# Substitutions in a minibinder against a bacterial response regulatory domain-containing protein

The target was a bacterial response regulatory domain-containing protein.

Target sequence: MNDQNHFFTILIAEDDSDDKILVQSAFAELDLAYNLFSVQDGFELLNYLRKQGGFLDSTTAPRPDLILLDLNMPRMDGREALAEIKSDPALRSIPVVVISNSVVQEDILRTYDLGGAGFIIKPQTFEGMHEVVKVLNRYWFKVVQLAGGVRGKNGKGNGSAPIYSG

Starting binder: MKLEEILKNGWDALLFKKSEDKMVKAYKKEDGKISVIEISKNGKRELTAEEFEEYVKEKGYVVIFKAKGSPFYEEIEKEFEEFLKELQ

Modelled complex:
Amino acid sequence: MNDQNHFFTILIAEDDSDDKILVQSAFAELDLAYNLFSVQDGFELLNYLRKQGGFLDSTTAPRPDLILLDLNMPRMDGREALAEIKSDPALRSIPVVVISNSVVQEDILRTYDLGGAGFIIKPQTFEGMHEVVKVLNRYWFKVVQLAGGVRGKNGKGNGSAPIYSG
Amino acid sequence: MKLEEILKNGWDALLFKKSEDKMVKAYKKEDGKISVIEISKNGKRELTAEEFEEYVKEKGYVVIFKAKGSPFYEEIEKEFEEFLKELQ
Repeated sequence: MNDQNHFFTILIAEDDSDDKILVQSAFAELDLAYNLFSVQDGFELLNYLRKQGGFLDSTTAPRPDLILLDLNMPRMDGREALAEIKSDPALRSIPVVVISNSVVQEDILRTYDLGGAGFIIKPQTFEGMHEVVKVLNRYWFKVVQLAGGVRGKNGKGNGSAPIYSG
Repeated sequence: MKLEEILKNGWDALLFKKSEDKMVKAYKKEDGKISVIEISKNGKRELTAEEFEEYVKEKGYVVIFKAKGSPFYEEIEKEFEEFLKELQ
């Protein structure tokens, strides 16, 4: 039996507990070992990343490999949280994928301007959410792996296009 | 949402997937023109930007990819091929 213990940490900034449960279920269906953590708003998100408030150590608040950020959270604007993450040299290398109920063009363009890794318009069905998790695994999981691998393989000086991480 | 505006301002490609068995890719070509390709069991067909914009109003989801130099396009094409295989 091949024990490949790859524990990718995904931080979900989402206030809806049903959506969090659906995401967990979809990752389990992919047969991948992921560590899923969640926060309920942008204030908690920043406290998690900075190990403040109730997030005091790496056991309870490990550094995420990917942040899934819902803009439709109470209290703190997710766009402001994204800006703080991407302006902080300690945090800006963490890819942030925004997920939102809205097709508001300003949010899409601002996410690009702020350095977001992607933007997902949240589906209105449970089936659609399962498909979103498949897409996250396929595209962003591979991006995280490729970014780590490309750094280690640059010994020949070849001109491969750089792997982008947001 | 205006597809042209989004693709001109740095996003490289958009994928739209309905709950049904089809995907639509929209991207900016090197000449600046927008290409919109629908993939289903019936193969590929080209759509207009307005047809894509109407799809976004329906139930489904859109994934928007930040601009990158190369490997995401190959992964996107592999994803479309694998998606077609899963439909069969």

All structures and outcomes here came from comparing computer predictions, and none was measured.

## 1. N9H

Binder N9, in the first helix, rested against target L109. With histidine there, predicted binding was improved, and this mutant became the working design.

H9 kept L109, reached target Y112 and D113, and hydrogen-bonded to D113. The larger polar ring probably covered this helical patch better. The binder also shifted, giving up the salt bridges from its E75 and E79 to target K142 and R138.

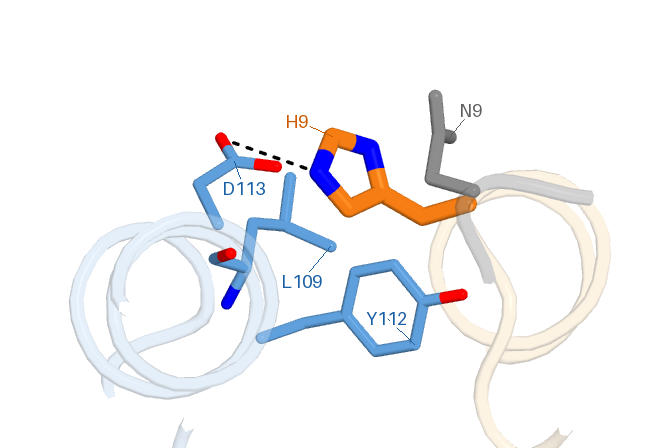
N9H beside target L109, Y112 and D113, with the old side chain gray, the new one orange and target residues blue. Only one of the repeated predictions is pictured each time, with dashes for its possible hydrogen bonds; the discussion ignores those that don't recur across predictions.

## 2. F16R and F72L

In the binder's first strand, F16 lay against target E131 and V135, while F72, in a loop, grazed target V143. The double mutant was far less likely to bind, by the model.

No reliable pose emerged. Placing a charge beside nonpolar V135 may have hurt, as may losing the loop's aromatic ring, but the two effects could not be separated.

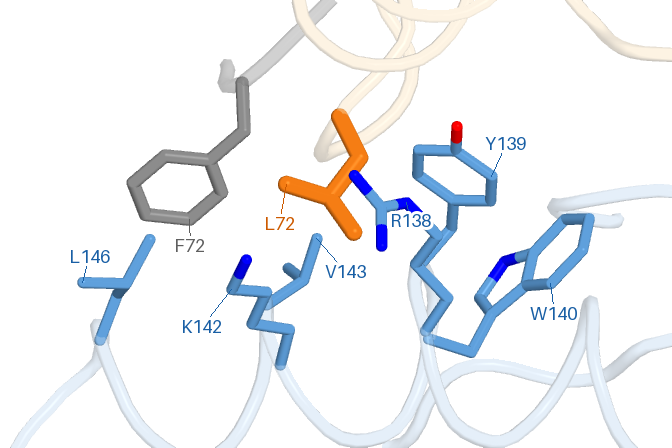
F72L overlaid near target Y139, W140 and V143.

## 3. I6K and E79I

Binder I6, in the first helix, contacted target Q105 and I108, and E79, in the third, formed a salt bridge with target K142. These substitutions brought a large predicted loss.

The model could not place the binder with confidence. A greasy contact had become charged and a charged one greasy, so either mismatch could have been responsible.

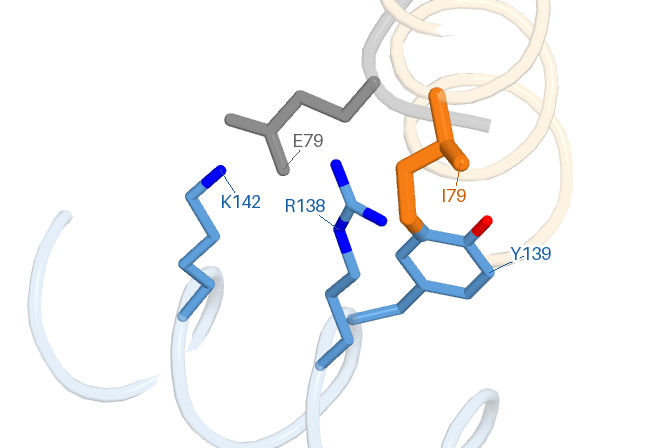
E79I near target R138, Y139 and K142.

## 4. E75F

E75, in the binder's third helix, only brushed target L146. Phenylalanine at this position was predicted to weaken binding sharply.

F75 packed against target Y139 and V143, and binder E79 paired with target R138. Elsewhere, though, binder H9 lost target D113 and binder E5 lost its hydrogen bond to target Q105. In this background, seating the ring may have pulled the first helix out of position.

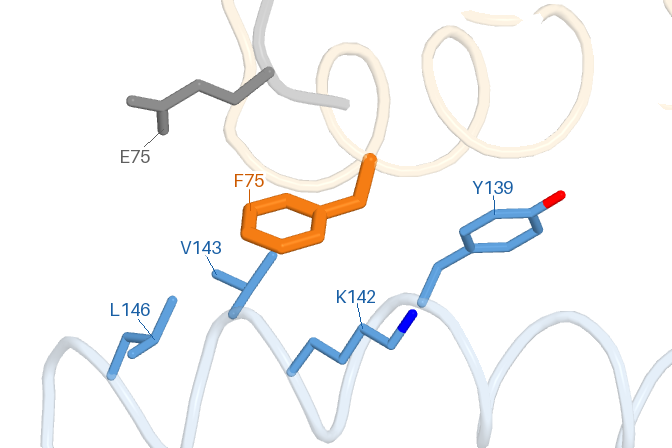
E75F overlaid beside target Y139, K142, V143 and L146.

## 5. F16Y, K66E, E75N and E81N

Binder F16 contacted target E131 and V135, and K66, in the fifth strand, skimmed target A117 and G118. In the third helix, E75 grazed target L146 and E81 had no consistent partner. The mutant underperformed badly in silico.

Without a dependable pose, no single substitution could be blamed. One possibility was that glutamate at 66 sat poorly beside an uncharged stretch of the target.

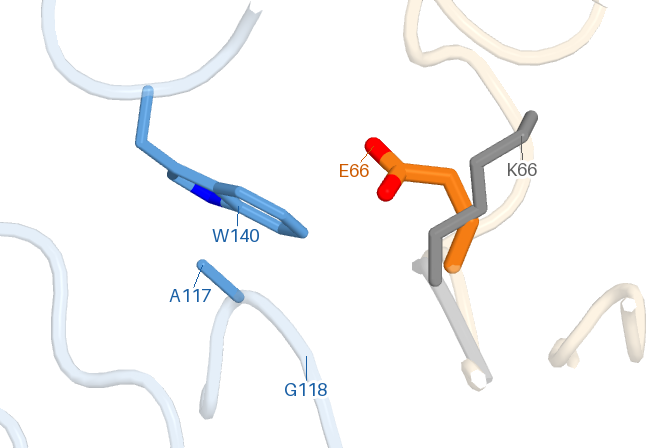
K66E overlaid near target A117, G118 and W140.

## 6. W11Q

W11, in the binder's first strand, hydrogen-bonded to the backbone of target I108 and nestled among I108, T111, Y112, A117, G118 and F119. Predicted binding was greatly reduced with glutamine.

Q11 retained only Y112, the binder moved, and its H9 lost target Y112 and D113. Glutamine can donate a hydrogen bond, but it presumably could not replace the broad indole ring that filled the space between the target's helix and strand.

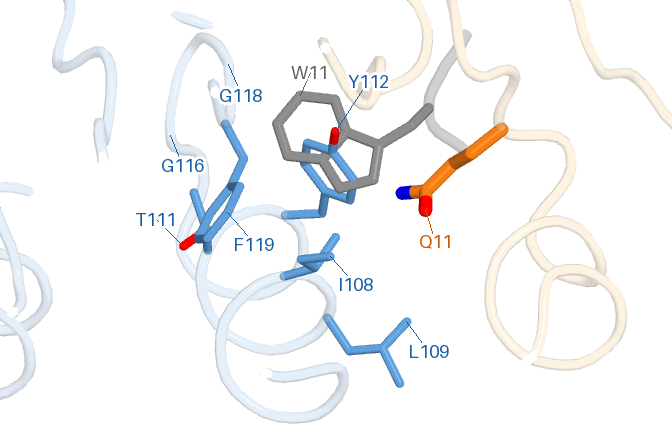
W11Q among target I108, T111, Y112, G118 and F119.

## 7. F65E

Binder F65, in the fifth strand, packed against target I108 and F119 and shared a backbone hydrogen bond with F119. The predicted loss from glutamate was severe.

No convincing complex was found. The backbone could in principle still pair, so the likelier problem was replacing an aromatic ring with a carboxylate on a hydrophobic surface.

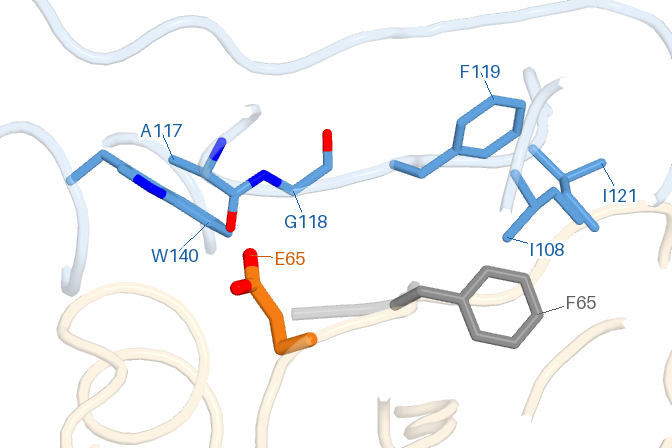
F65E overlaid near target I108, F119 and I121.

## 8. H9N and A67P

Binder H9 touched target L109, Y112 and D113, hydrogen-bonding to the last. A67, in the fifth strand, contacted target Y112 and A117 and paired with the A117 backbone. Predicted binding was essentially unchanged, and the working design kept H9 and A67.

N9 touched only L109. P67 still rested on A117 but lost the backbone bond, consistent with proline's lack of an amide hydrogen. The contacts did not explain why these losses cost so little, especially given the earlier gain from histidine.

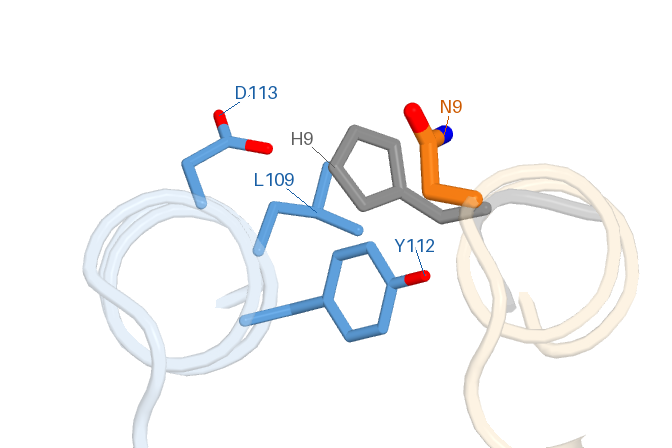
H9N beside target L109, Y112 and D113.

## 9. I6A, E75K, F80R and E86Y

Binder I6 lay against target Q105 and I108. Along the binder's third helix, E75 brushed target L146, F80 contacted target Y139, and E86 formed a salt bridge with target R138. Together, the substitutions were predicted to weaken binding greatly.

The placement was too uncertain to read. Lost hydrophobic packing could have contributed, as could extra positive charge near target R138 and K142.

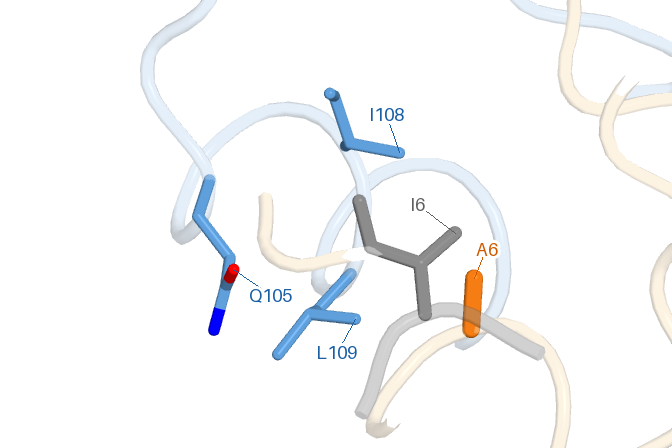
I6A overlaid near target Q105, I108 and L109.

## 10. V63S and K68A

V63, in the binder's fifth strand, packed against target I121 and hydrogen-bonded to its backbone. Binder K68, in the following loop, grazed target Y112. By the model, this mutant was much less likely to bind.

The pose shifted, leaving S63 with only faint contact to target F119 and I120, and A68 just reaching target Y139. The I121 backbone bond was gone. A polar serine may have loosened the strand pairing, although K68A could have shared the blame.

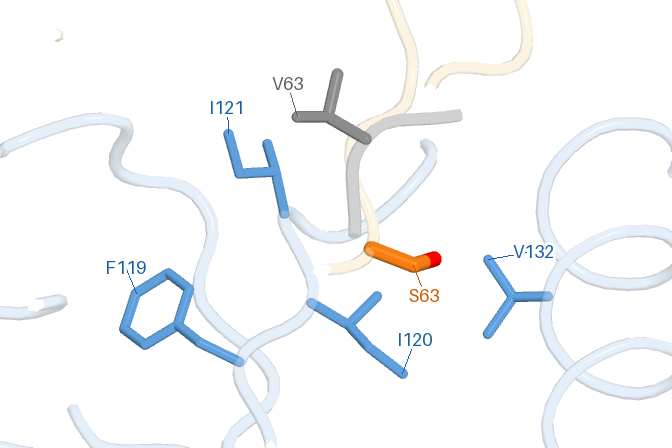
V63S near target F119, I120, I121 and V132.

## 11. K18P

Binder K18 sat in a loop, close to the like charge of target K134. Proline there produced a large predicted loss.

P18 packed against target E131, K134 and V135, but the binder repositioned. Its K2 and E5 lost their hydrogen bonds to target Q105, and its I6 left target I108. Any relief from charge repulsion was apparently outweighed, perhaps because proline constrained the loop.

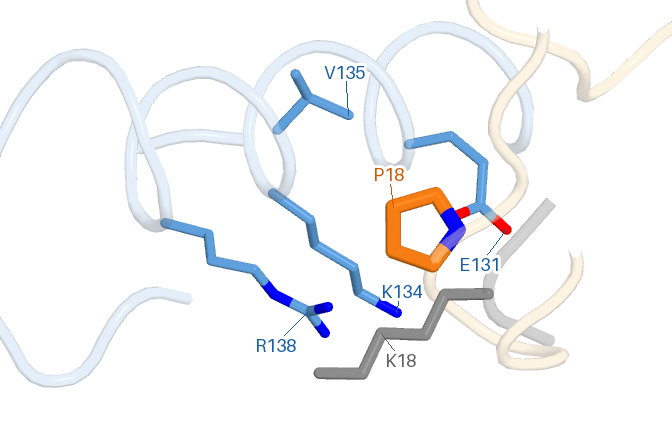
K18P overlaid beside target E131, K134, V135 and R138.

## 12. V63A, K66V, E75F and K78E

In the binder's fifth strand, V63 paired with and packed against target I121, while K66 skimmed target A117 and G118. In its third helix, E75 grazed target L146 and K78 had no lasting contact. This mutant outperformed the working design in silico and replaced it.

A63 preserved the I121 packing and backbone bond, and V66 still only skimmed its neighbors. F75 lay on target V135 and Y139, E78 formed a salt bridge with target K142, and binder E79 took over target R138 from binder E86.

E75F alone had fared poorly, with its ring on Y139 and V143. The accompanying substitutions may have let it settle without disturbing the first helix, but none could be credited individually.

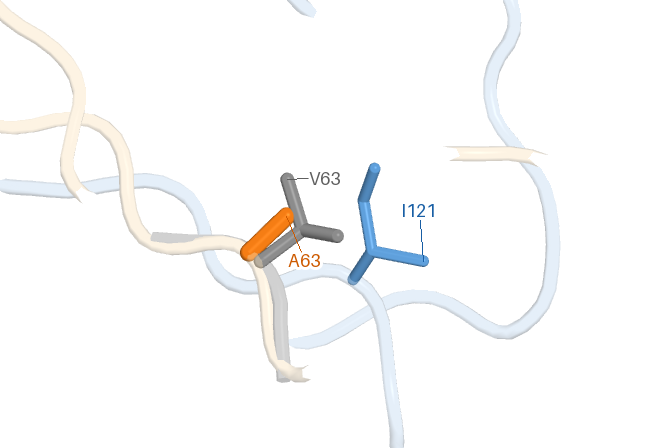
V63A beside target I121.

## 13. I39A and E78K

Binder I39, in the third strand, made no steady contact with the target, and E78 was salt-bridged to target K142. The result was a predicted gain, so both substitutions were carried forward.

A39 stayed off the interface, while the restored K78 leaned on target Y139. Binder F72 moved from Y139 onto target P95, V143 and V144. That hydrophobic seating may have helped, though which substitution caused it was unclear. The K142 salt bridge was evidently dispensable.

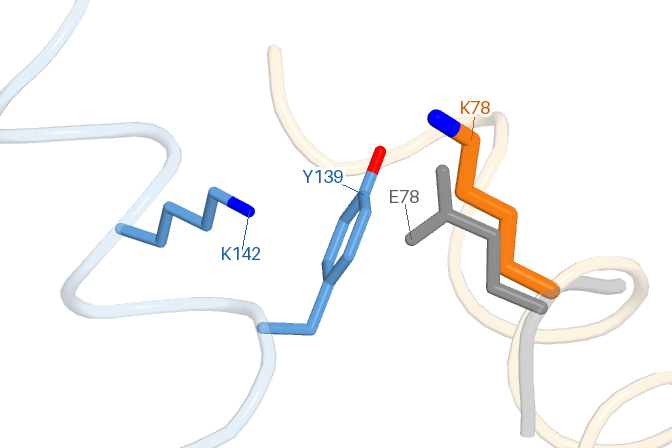
E78K near target Y139 and K142.

## 14. I6F and W11F

Binder I6 touched target Q105 and I108, and W11 spanned the target patch from I108 to F119 while bonding to the I108 backbone. With phenylalanine at both sites, predicted binding fell steeply.

F6 contacted target I108 and F119, but F11 reached only I108 and Y112, and binder H9 lost its bond to target D113. Phenylalanine is smaller than tryptophan and lacks its ring NH, which plausibly mattered, though the bulkier F6 may also have interfered.

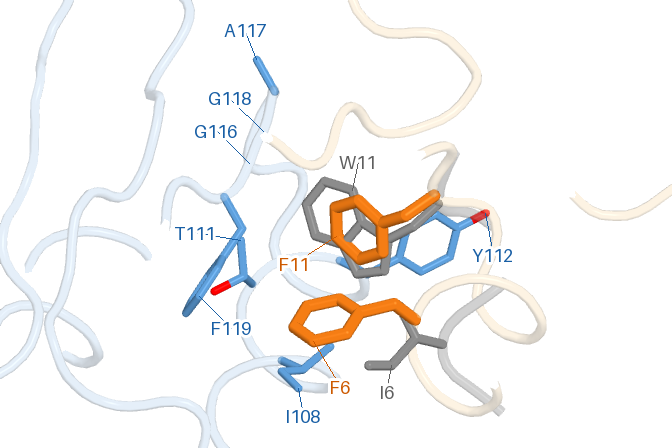
W11F and I6F near target I108, T111, Y112 and F119.

## 15. I64W

I64, in the binder's fifth strand, sat against target I120 and V135. The tryptophan mutant underperformed in silico.

W64 kept both partners and added target L136. However, binder F72 lost target P95, W140 and V143 while picking up V97. The extra bulk probably displaced that loop from a better position.

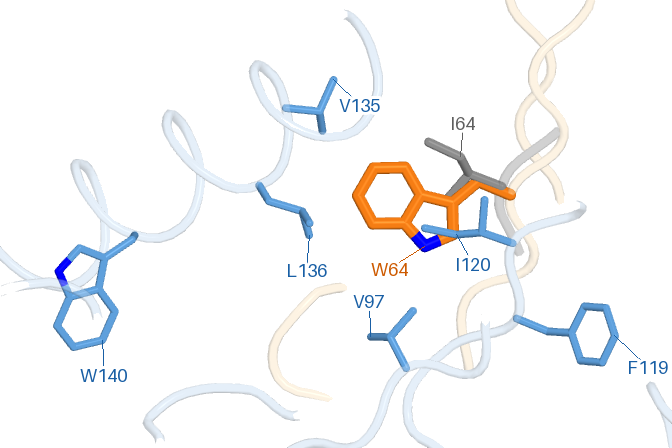
I64W among target I120, V135, L136 and W140.

## 16. E5H

Binder E5, in the first helix, hydrogen-bonded to target Q105. Histidine left predicted binding about the same, and E5 was retained.

H5 also bonded to Q105, although binder I6 no longer touched that residue. A neutral glutamine can partner either side chain, which may explain the tolerance.

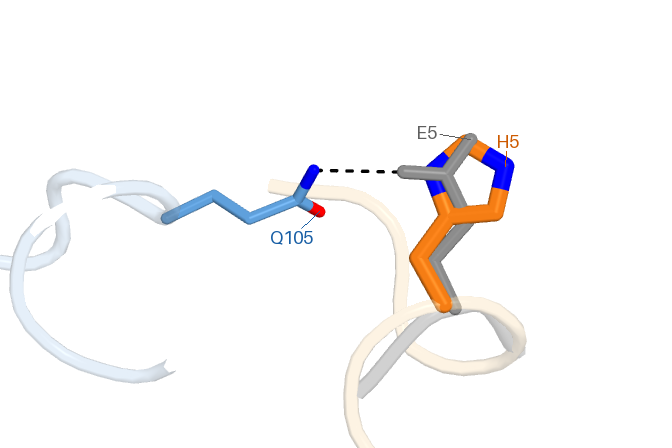
E5H beside target Q105.

## The final design and what the target favored

The best design came from mutant 13 and carried N9H, I39A, V63A, K66V and E75F. By the model, it was far more likely to bind than the starting binder, and its interface was predicted with confidence.

Final binder: MKLEEILKHGWDALLFKKSEDKMVKAYKKEDGKISVIEASKNGKRELTAEEFEEYVKEKGYVAIFVAKGSPFYEFIEKEFEEFLKELQ

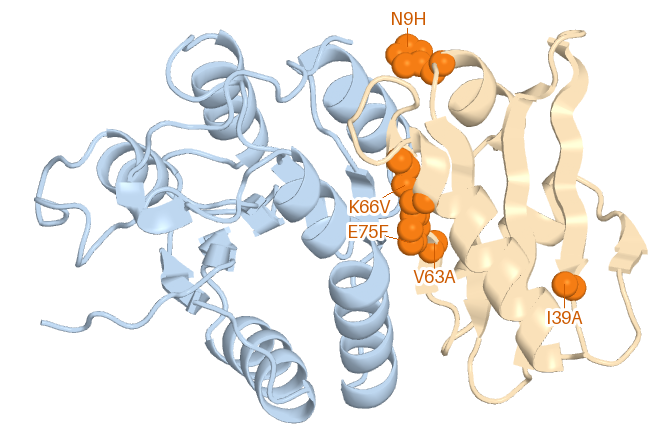
The final complex, with the target pale blue, the binder pale orange and side chains that differ from the start as orange spheres.

The predictions favored a binder strand running along target A117, F119 and I121, with backbone bonds from binder positions 67, 65 and 63. Nonpolar side chains suited this strand: alanine or valine at 63, isoleucine over tryptophan at 64, and phenylalanine at 65. Beside it, the model preferred tryptophan at binder position 11, covering the patch around target I108 and Y112 and bonding to the I108 backbone.

Around this core, the predictions favored binder H9 against target D113, with less certainty, and accepted glutamate or histidine at binder position 5 against target Q105. The best design also set binder F72 and F75 on the hydrophobic face around target V135, Y139, W140 and V143, although the value of F75 depended on its background. Binder I6 and F16 supplied further packing but were never varied alone.

The predictions argued against charged or small polar side chains in the core, proline at binder position 18, and new local contacts that came at the expense of the binder's first helix or its F72 loop.